Student: The site's only tyrosine lies near the tail of the target, a DUF1127 domain-containing protein from Aliiroseovarius sp. Facing it is an 87-residue minibinder with three helices.

The target sequence is: MAYAISATHGLAHVIADALNTAIDTVATAVKNRIDYNKMVRELEALGPRELDDIGIAPWQIHEIAQESVYGR

The starting binder is: SPSSEITAAITNSITTNLRANLRRNARQKLRRRERLRARLPPRSRALREILDRLDRDDDDDDDDDRIIERFASIAEIIATRFVAALA

Predicted complex (target, then binder):
């Protein structure tokens, strides 16, 4: 009985490690895409005057959003 | 039952790890937005307000909780099927 519980925890650990890697990668990508889309929407909501005041050309919106979320 | 215990252990591990990683990811984005703020001219009020709003959204756990709940449910389904296949 004790070794069956120990083997159960070992199996759970192996399965959890495999799932953690895959889920972490996908979930982080989903979160980052949501944040990117929010930033683009906020910047696109600015009028031409507001964009000019902050020194951003409309074609730079996606580059700024990408730097803010992904750092590149 | 042993199968139920295995599934619960896997789900708890997924939830704990994903929460920690989403918080780490949010801290990295906070740092990037701080660097962006430091480079802004004083007249960049609209962009500062956008960045401040995004920082408040990252402090709000609602999006993280939804993500964690969704992936924990998927992980539970996968773990249940995998354990059942081994039985």
């Amino acid at each position: 009985m004790a070794y069956a519980i120990s083997a159960t925890h070992g199996l759970a650990h192996v399965i959890a490690d495999a799932l953690n890697t895959a889920i972490d990668t996908v979930a982080t990508a989903v979160k980052n895409r949501i944040d990117y889309n929010k930033m683009v929407r906020e910047l696109e909501a600015l009028g031409p005057r507001e964009l000019d005041d902050i020194g951003i050309a409309p074609w730079q919106i996606h580059e700024i959003a990408q730097e803010s979320v992904y750092g590149r | 039952s042993p199968s139920s215990e295995i599934t619960a252990a896997i789900t708890n591990s997924i939830t704990t790890n994903l929460r920690a990683n989403l918080r780490r990811n949010a801290r990295q984005k906070l740092r990037r937005r701080e660097r962006l703020r430091a480079r802004l001219p004083p007249r960049s009020r609209a962009l500062r307000e956008i960045l401040d709003r995004l920082d408040r959204d990252d402090d709000d756990d609602d999006d993280d909780d939804r993500i964690i709940e969704r992936f924990a449910s998927i992980a539970e389904i996968i773990a249940t099927r995998f354990v059942a296949a081994l039985a």

Tutor: The structures and binding effects here are all computed estimates, and only experiments could confirm them. Each variant is built on the best design so far, the template, and compared with it. Swaps always refer to binder residues.

Student: I need a binder at least as good as the template. Does Phe71Leu clear that bar?

Tutor: No, it is predicted to fall short. In helix 3, Phe71 covers the target's Ile23, Val26 and Ala27, whereas leucine misses Val26. The shorter, branched side chain may fit this nonpolar patch less well.

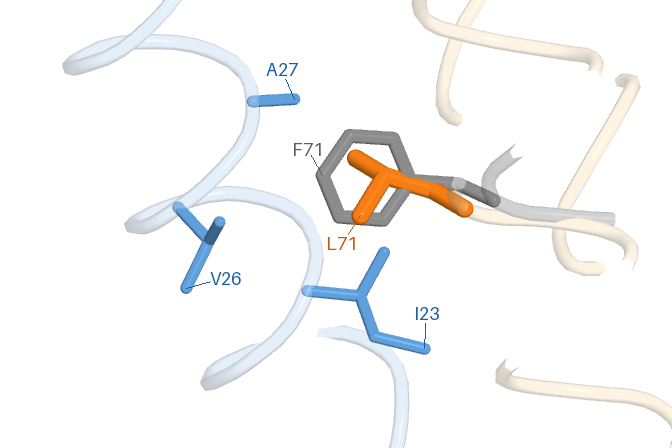
Phe71Leu, with the old side chain gray, the new one orange, and target Ile23, Val26 and Ala27 blue. Here and below, any dashes link polar atoms that lie close in one sampled model; only those that persist from model to model count as bonds in the text.

Student: What is the expected outcome of Ile67Met?

Tutor: Probably unchanged binding, so the template stays. This helix 3 side chain moves from target Lys31 to Ala27 and Val30, while binder Asp63 loses its salt bridge to that lysine. Gains and losses plausibly cancel.

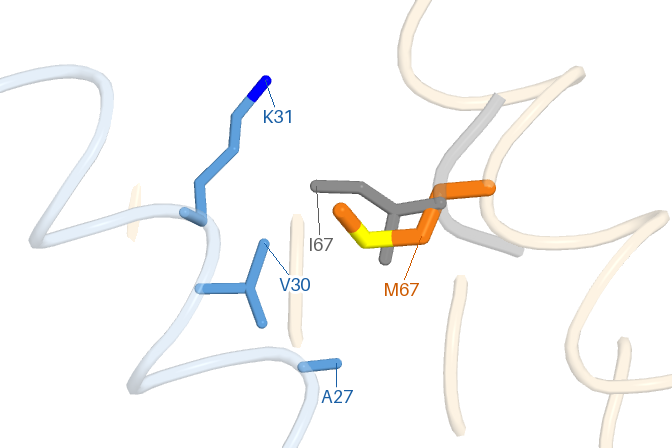
Ile67Met beside target Ala27, Val30 and Lys31.

Student: Does Ile10Met tend to improve or spoil binding?

Tutor: It seems to do neither in the predictions, and isn't kept. Ile10, in helix 1, rests against target Ala12, Ile15 and Ala16, while methionine finds no lasting partner. The contacts don't explain why that loss is tolerated.

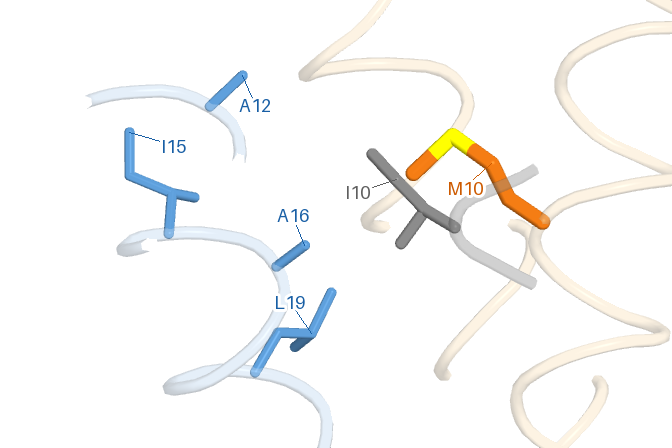
Ile10Met near target Ala12, Ile15, Ala16 and Leu19.

Student: Does Ile14Ser leave binding unchanged?

Tutor: No, predicted binding goes down sharply. Ile14 holds helix 1 against target Leu19 and Ile23, but serine offers only a backbone hydrogen bond to target Asn20. Binder Ile10 and Leu86 lose packing too, suggesting that a nonpolar side chain here supports this whole end of the interface.

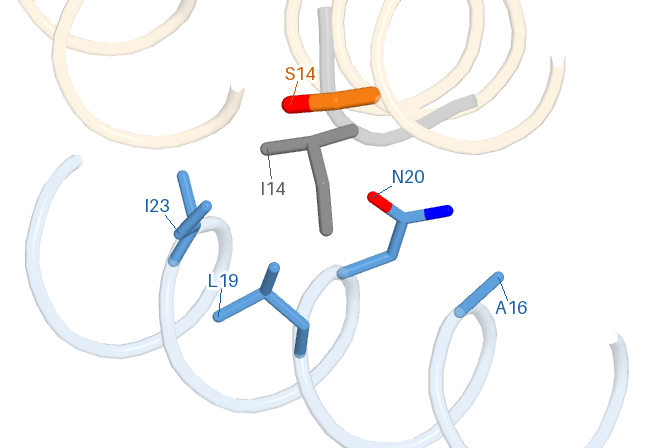
Ile14Ser with target Ala16, Leu19, Asn20 and Ile23.

Student: Rate Ile67Glu as positive, negative or null for affinity.

Tutor: Strongly negative, by prediction. Isoleucine lies along target Lys31, whereas glutamate only grazes it and Ala27, forming no salt bridge despite the opposite charge. A carboxylate is costly to pull from water, and here it probably gets little in return.

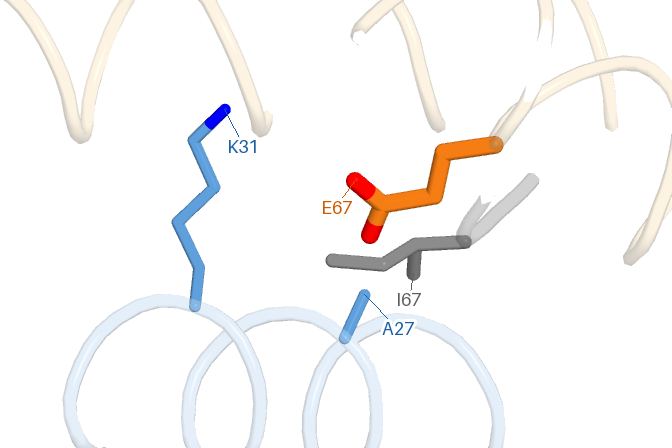
Ile67Glu next to target Ala27 and Lys31.

Student: Suppose Ile67Gln goes in. Is binding predicted to drop?

Tutor: Yes, it's predicted to drop. Glutamine hydrogen-bonds to the backbone of target Ala27, but target Lys31 loses its contacts with binder positions 22, 63 and 67. With methionine tolerated and glutamate worse still, the position appears to prefer nonpolar side chains.

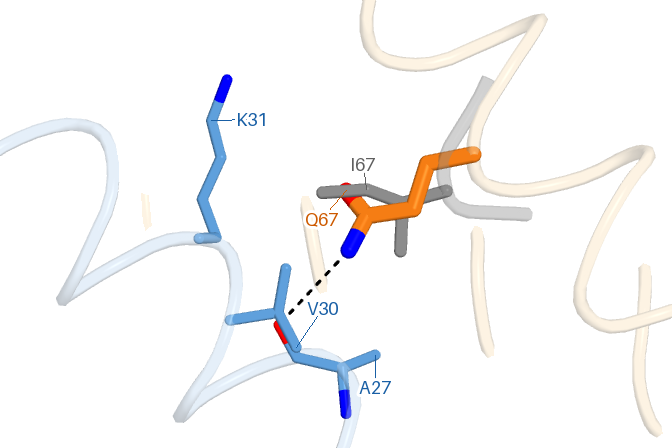
Ile67Gln with target Ala27, Val30 and Lys31.

Student: Is Ala75Lys at least as good as the template?

Tutor: No, it is predicted to fall far short. Ala75, in helix 3, only brushes target Leu19 and Ile23. Lysine packs against that isoleucine and forms a salt bridge with target Asp24, so the contacts alone don't explain the result. Bulk and charge beside a nonpolar patch may be costly.

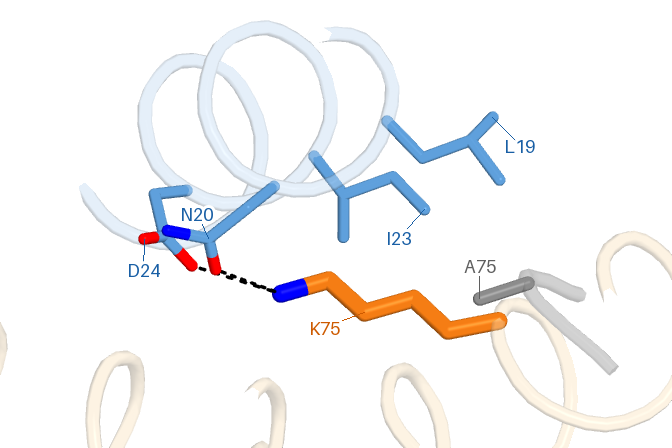
Ala75Lys near target Leu19, Asn20, Ile23 and Asp24.

Student: What should I expect from Asn17Thr, Lys29Arg, Arg33Asn and Ser44Asp together?

Tutor: Much weaker predicted binding. In helix 1, Arg29 keeps the salt bridge to target Asp35, but loses the hydrogen bond to target Asn32 and approaches the like charge of target Lys31. Asn33 gains a hydrogen bond to target Ser68, while Thr17 and the loop's Asp44 keep the old partners. Repulsion may contribute, but no swap is isolated.

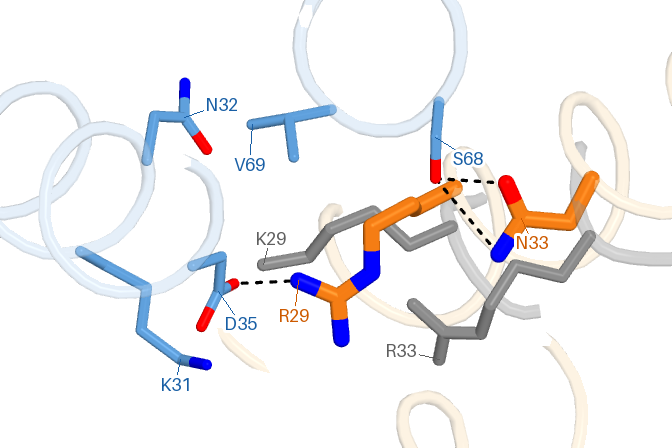
Lys29Arg and Arg33Asn with target Lys31, Asn32, Asp35, Ser68 and Val69.

Student: Does Arg32Asn tend to help or harm binding?

Tutor: It is predicted to help, and this variant becomes the template. Arg32, in helix 1, spreads across target Ser68, Val69, Tyr70 and Gly71. Asparagine packs against just the serine and glycine, yet keeps the hydrogen bond to the valine's backbone. Binder Leu36 now reaches target Ile64, so the shorter side chain may let the helix settle closer.

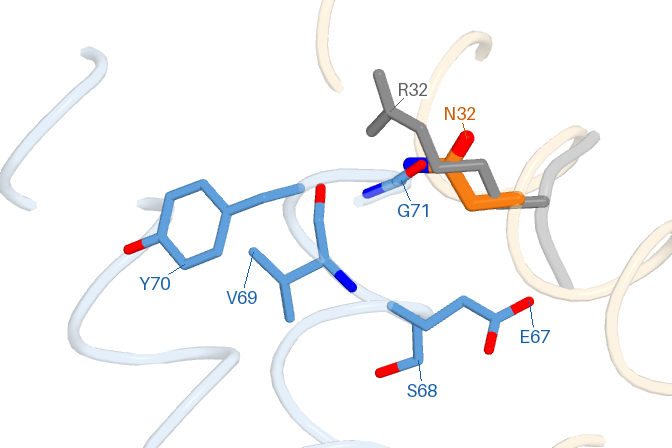
Arg32Asn beside target Glu67 through Gly71.

Student: Do Ile6Thr, Asn32Arg, Arg43His and Phe71Ile leave binding unchanged?

Tutor: No, computed binding goes down a long way. Thr6 still meets target Thr8 and Ala12, and His43 gives up only marginal loop contacts. Likelier causes, though inseparable here, are Arg32, which undoes the helpful swap, and Ile71, which keeps target Ile23 but loses Val26 and Ala27.

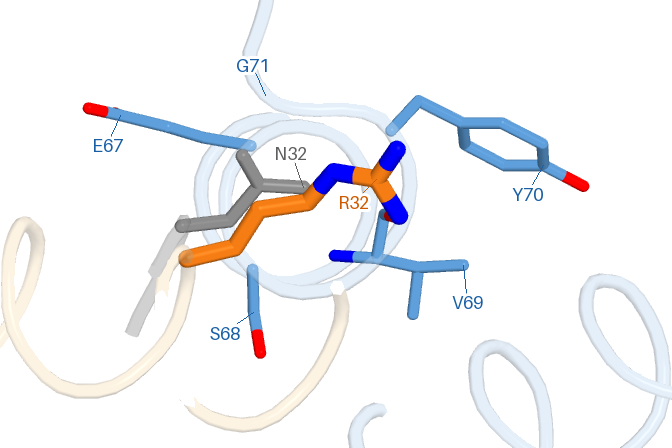
Asn32Arg beside target Glu67 through Gly71.

Student: Is Ala9Leu positive, negative or null for affinity?

Tutor: Null, the predictions suggest, so the template stands. Ala9, in helix 1, hardly reaches target Ala12, while leucine lies against target His9. The added packing brings no evident net gain, and binder Asp63 loses its salt bridge to target Lys31.

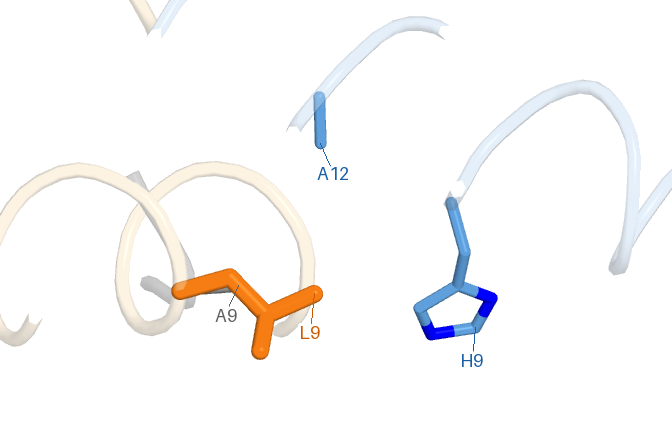
Ala9Leu with target His9 and Ala12.

Student: With Arg43Lys in place, is binding predicted to drop?

Tutor: No, it's predicted to stay level, and arginine remains. This loop residue skims target Asp52 and Asp53 before the swap, and Asp53 and Ile54 afterward. Keeping a positive charge at the rim probably changes little.

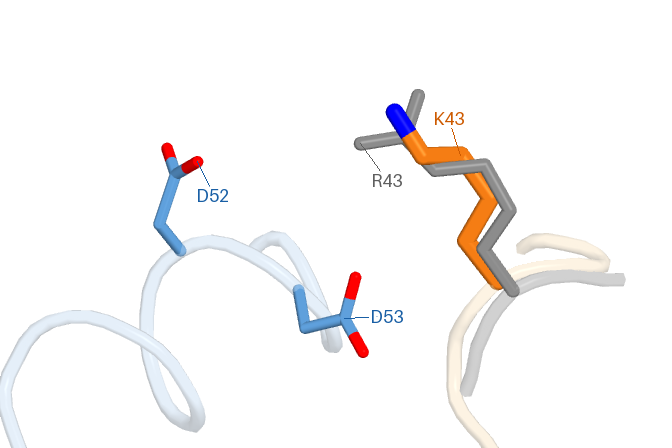
Arg43Lys near target Asp52 and Asp53.

Student: Does Phe71Met clear the bar set by the template?

Tutor: Yes, it is predicted to match the template, without replacing it. Methionine reaches target Ile23, Val26 and Ala27 just as the ring does, and binder Ile67 adds contacts with target Ala27 and Val30. A flexible, unbranched chain may adapt here better than leucine.

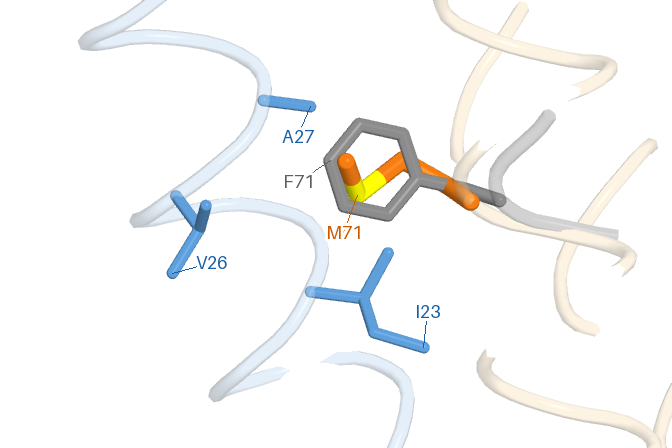
Phe71Met against target Ile23, Val26 and Ala27.

Student: What is the expected outcome of Asn32Ile, Leu36Lys, Pro41Met and Phe71Trp?

Tutor: Greatly diminished binding is expected, and the binder shifts on the target. Ile32 loses the hydrogen bond to target Val69, Lys36 trades target Ile64 for Ser68, and the loop's Met41 makes no stable contact. Trp71 keeps phenylalanine's three partners. The helix 1 losses look suspicious, but blame can't be assigned to one swap.

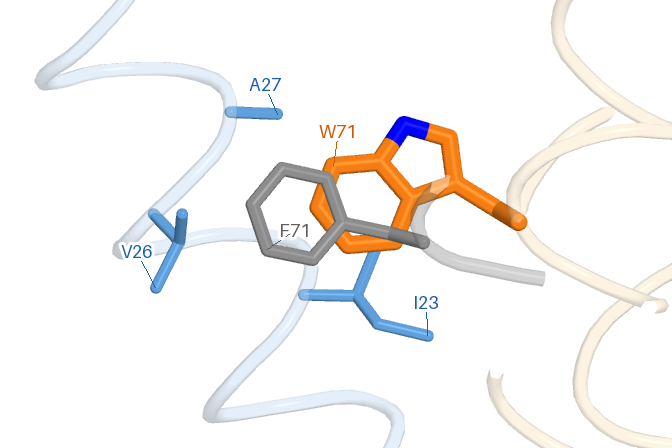
Phe71Trp against target Ile23, Val26 and Ala27.

Student: Do Lys29Arg, Asn32Arg, Ser44Ala and Phe71Ile tend to improve or spoil binding?

Tutor: They tend to spoil it in the predictions. Arg29 again nears target Lys31, and with Arg32 back, binder Leu36 leaves target Ile64. Ala44 loosens the contact with target Ile54, and Ile71 reaches only target Ile23. Any of these could contribute.

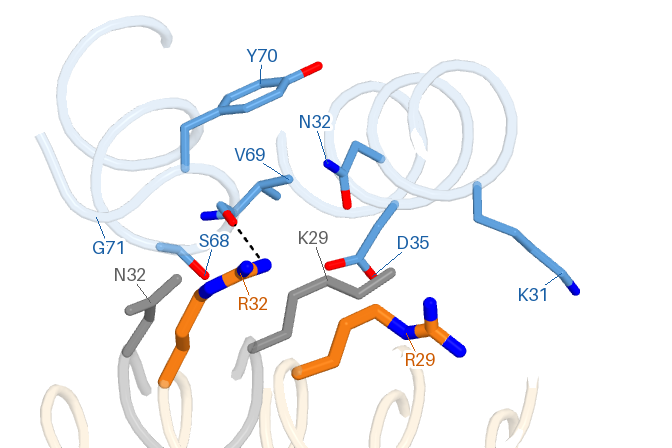
Asn32Arg and Lys29Arg with target Lys31, Asn32, Asp35 and Ser68 through Gly71.

Student: Is binding unchanged by Ser13His, Ile14Asn, Leu18Asn and Ile67Tyr?

Tutor: No, modelled binding falls steeply. His13 loses the hydrogen bond to target Asn20. Both new asparagines contact that residue, giving up helix 1 packing on target Leu19, Ile23 and Ala27. Tyr67 keeps target Lys31 and hydrogen-bonds to the backbone of Ala27. The lost nonpolar packing echoes Ile14Ser, though four swaps share this result.

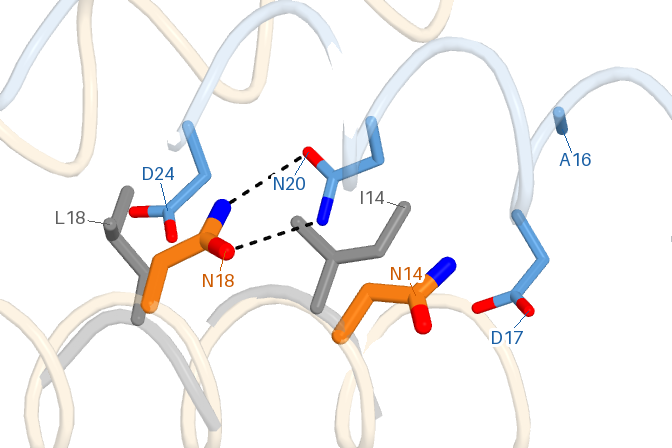
Ile14Asn and Leu18Asn near target Ala16, Asp17, Asn20 and Asp24, with the old binder overlaid on the new pose.

Student: How would you rate Arg45His for affinity?

Tutor: Null, by prediction, and it isn't carried forward. Neither side chain at this helix 2 position holds a contact with the target, which probably explains the indifference.

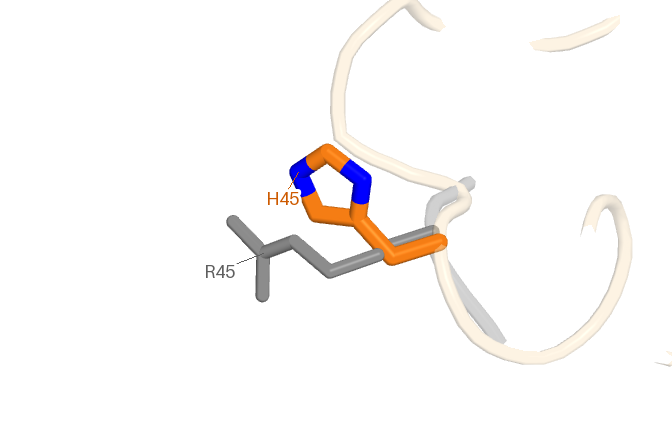
Arg45His, with no target residue close enough to draw.

Student: Assume Ala9Leu, Ile14Val, Leu54His and Phe71Met go in together. Is binding predicted to drop?

Tutor: No, it's predicted to rise, and all four enter the template. In helix 2, Leu54 touches only target Met39. Histidine keeps that contact, adds target Lys38 and hydrogen-bonds to target Glu42, so its polar ring seems suited to this partly charged surface. Leu9 meets target His9, and Val14 retains target Leu19 and Ile23.

Met71 now touches only target Ile23, so covering Val26 is evidently not essential. Ala9Leu and Phe71Met are each neutral alone, making His54 a plausible contributor, but Val14 or the combination could matter as well.

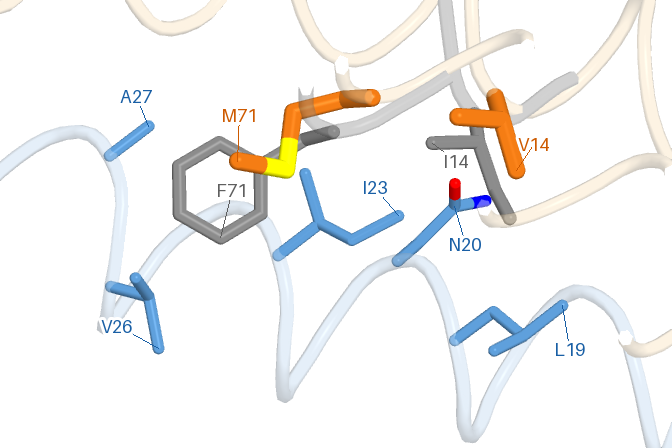
Ile14Val and Phe71Met with target Leu19, Asn20, Ile23, Val26 and Ala27.

Student: Which design is best overall?

Tutor: That one, carrying Ala9Leu, Ile14Val, Arg32Asn, Leu54His and Phe71Met. It is predicted to bind far better than the starting design, with a confidently modelled interface.

Its sequence is: SPSSEITALITNSVTTNLRANLRRNARQKLRNRERLRARLPPRSRALREILDRHDRDDDDDDDDDRIIERMASIAEIIATRFVAALA

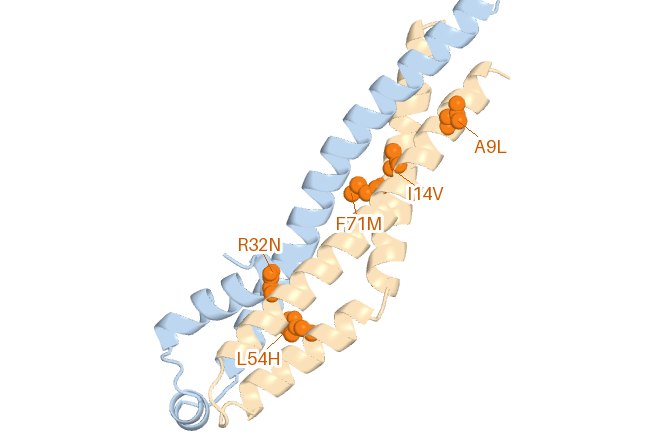
The final complex, with the target pale blue, the binder pale orange, and side chains that differ from the start as orange spheres.

Student: So what does this target want from a binder?

Tutor: The predictions favor nonpolar cover along the target's helix from Leu11 to Ile23. Binder position 14 suits isoleucine or valine, with Leu18, Ile78, Phe82 and Leu86 packing along the same stretch. Position 71 suits phenylalanine or methionine, and position 67 isoleucine or methionine.

Farther along, they favor more polar partners. Binder Lys29 pairs with target Asp35, and a compact asparagine at 32 bonds to the backbone of target Val69 while binder Leu36 meets target Ile64. Histidine at 54 fits beside target Glu42, although its support comes only from a combined variant. Binder positions 9, 10, 43 and 45 tolerate the single swaps tried.

The predictions argue against serine at 14, glutamate or glutamine at 67, leucine at 71 and lysine at 75, and less directly against arginine at 29 and isoleucine at 71. They favor keeping the nonpolar packing at 14 and 67 over trading it for a new hydrogen bond.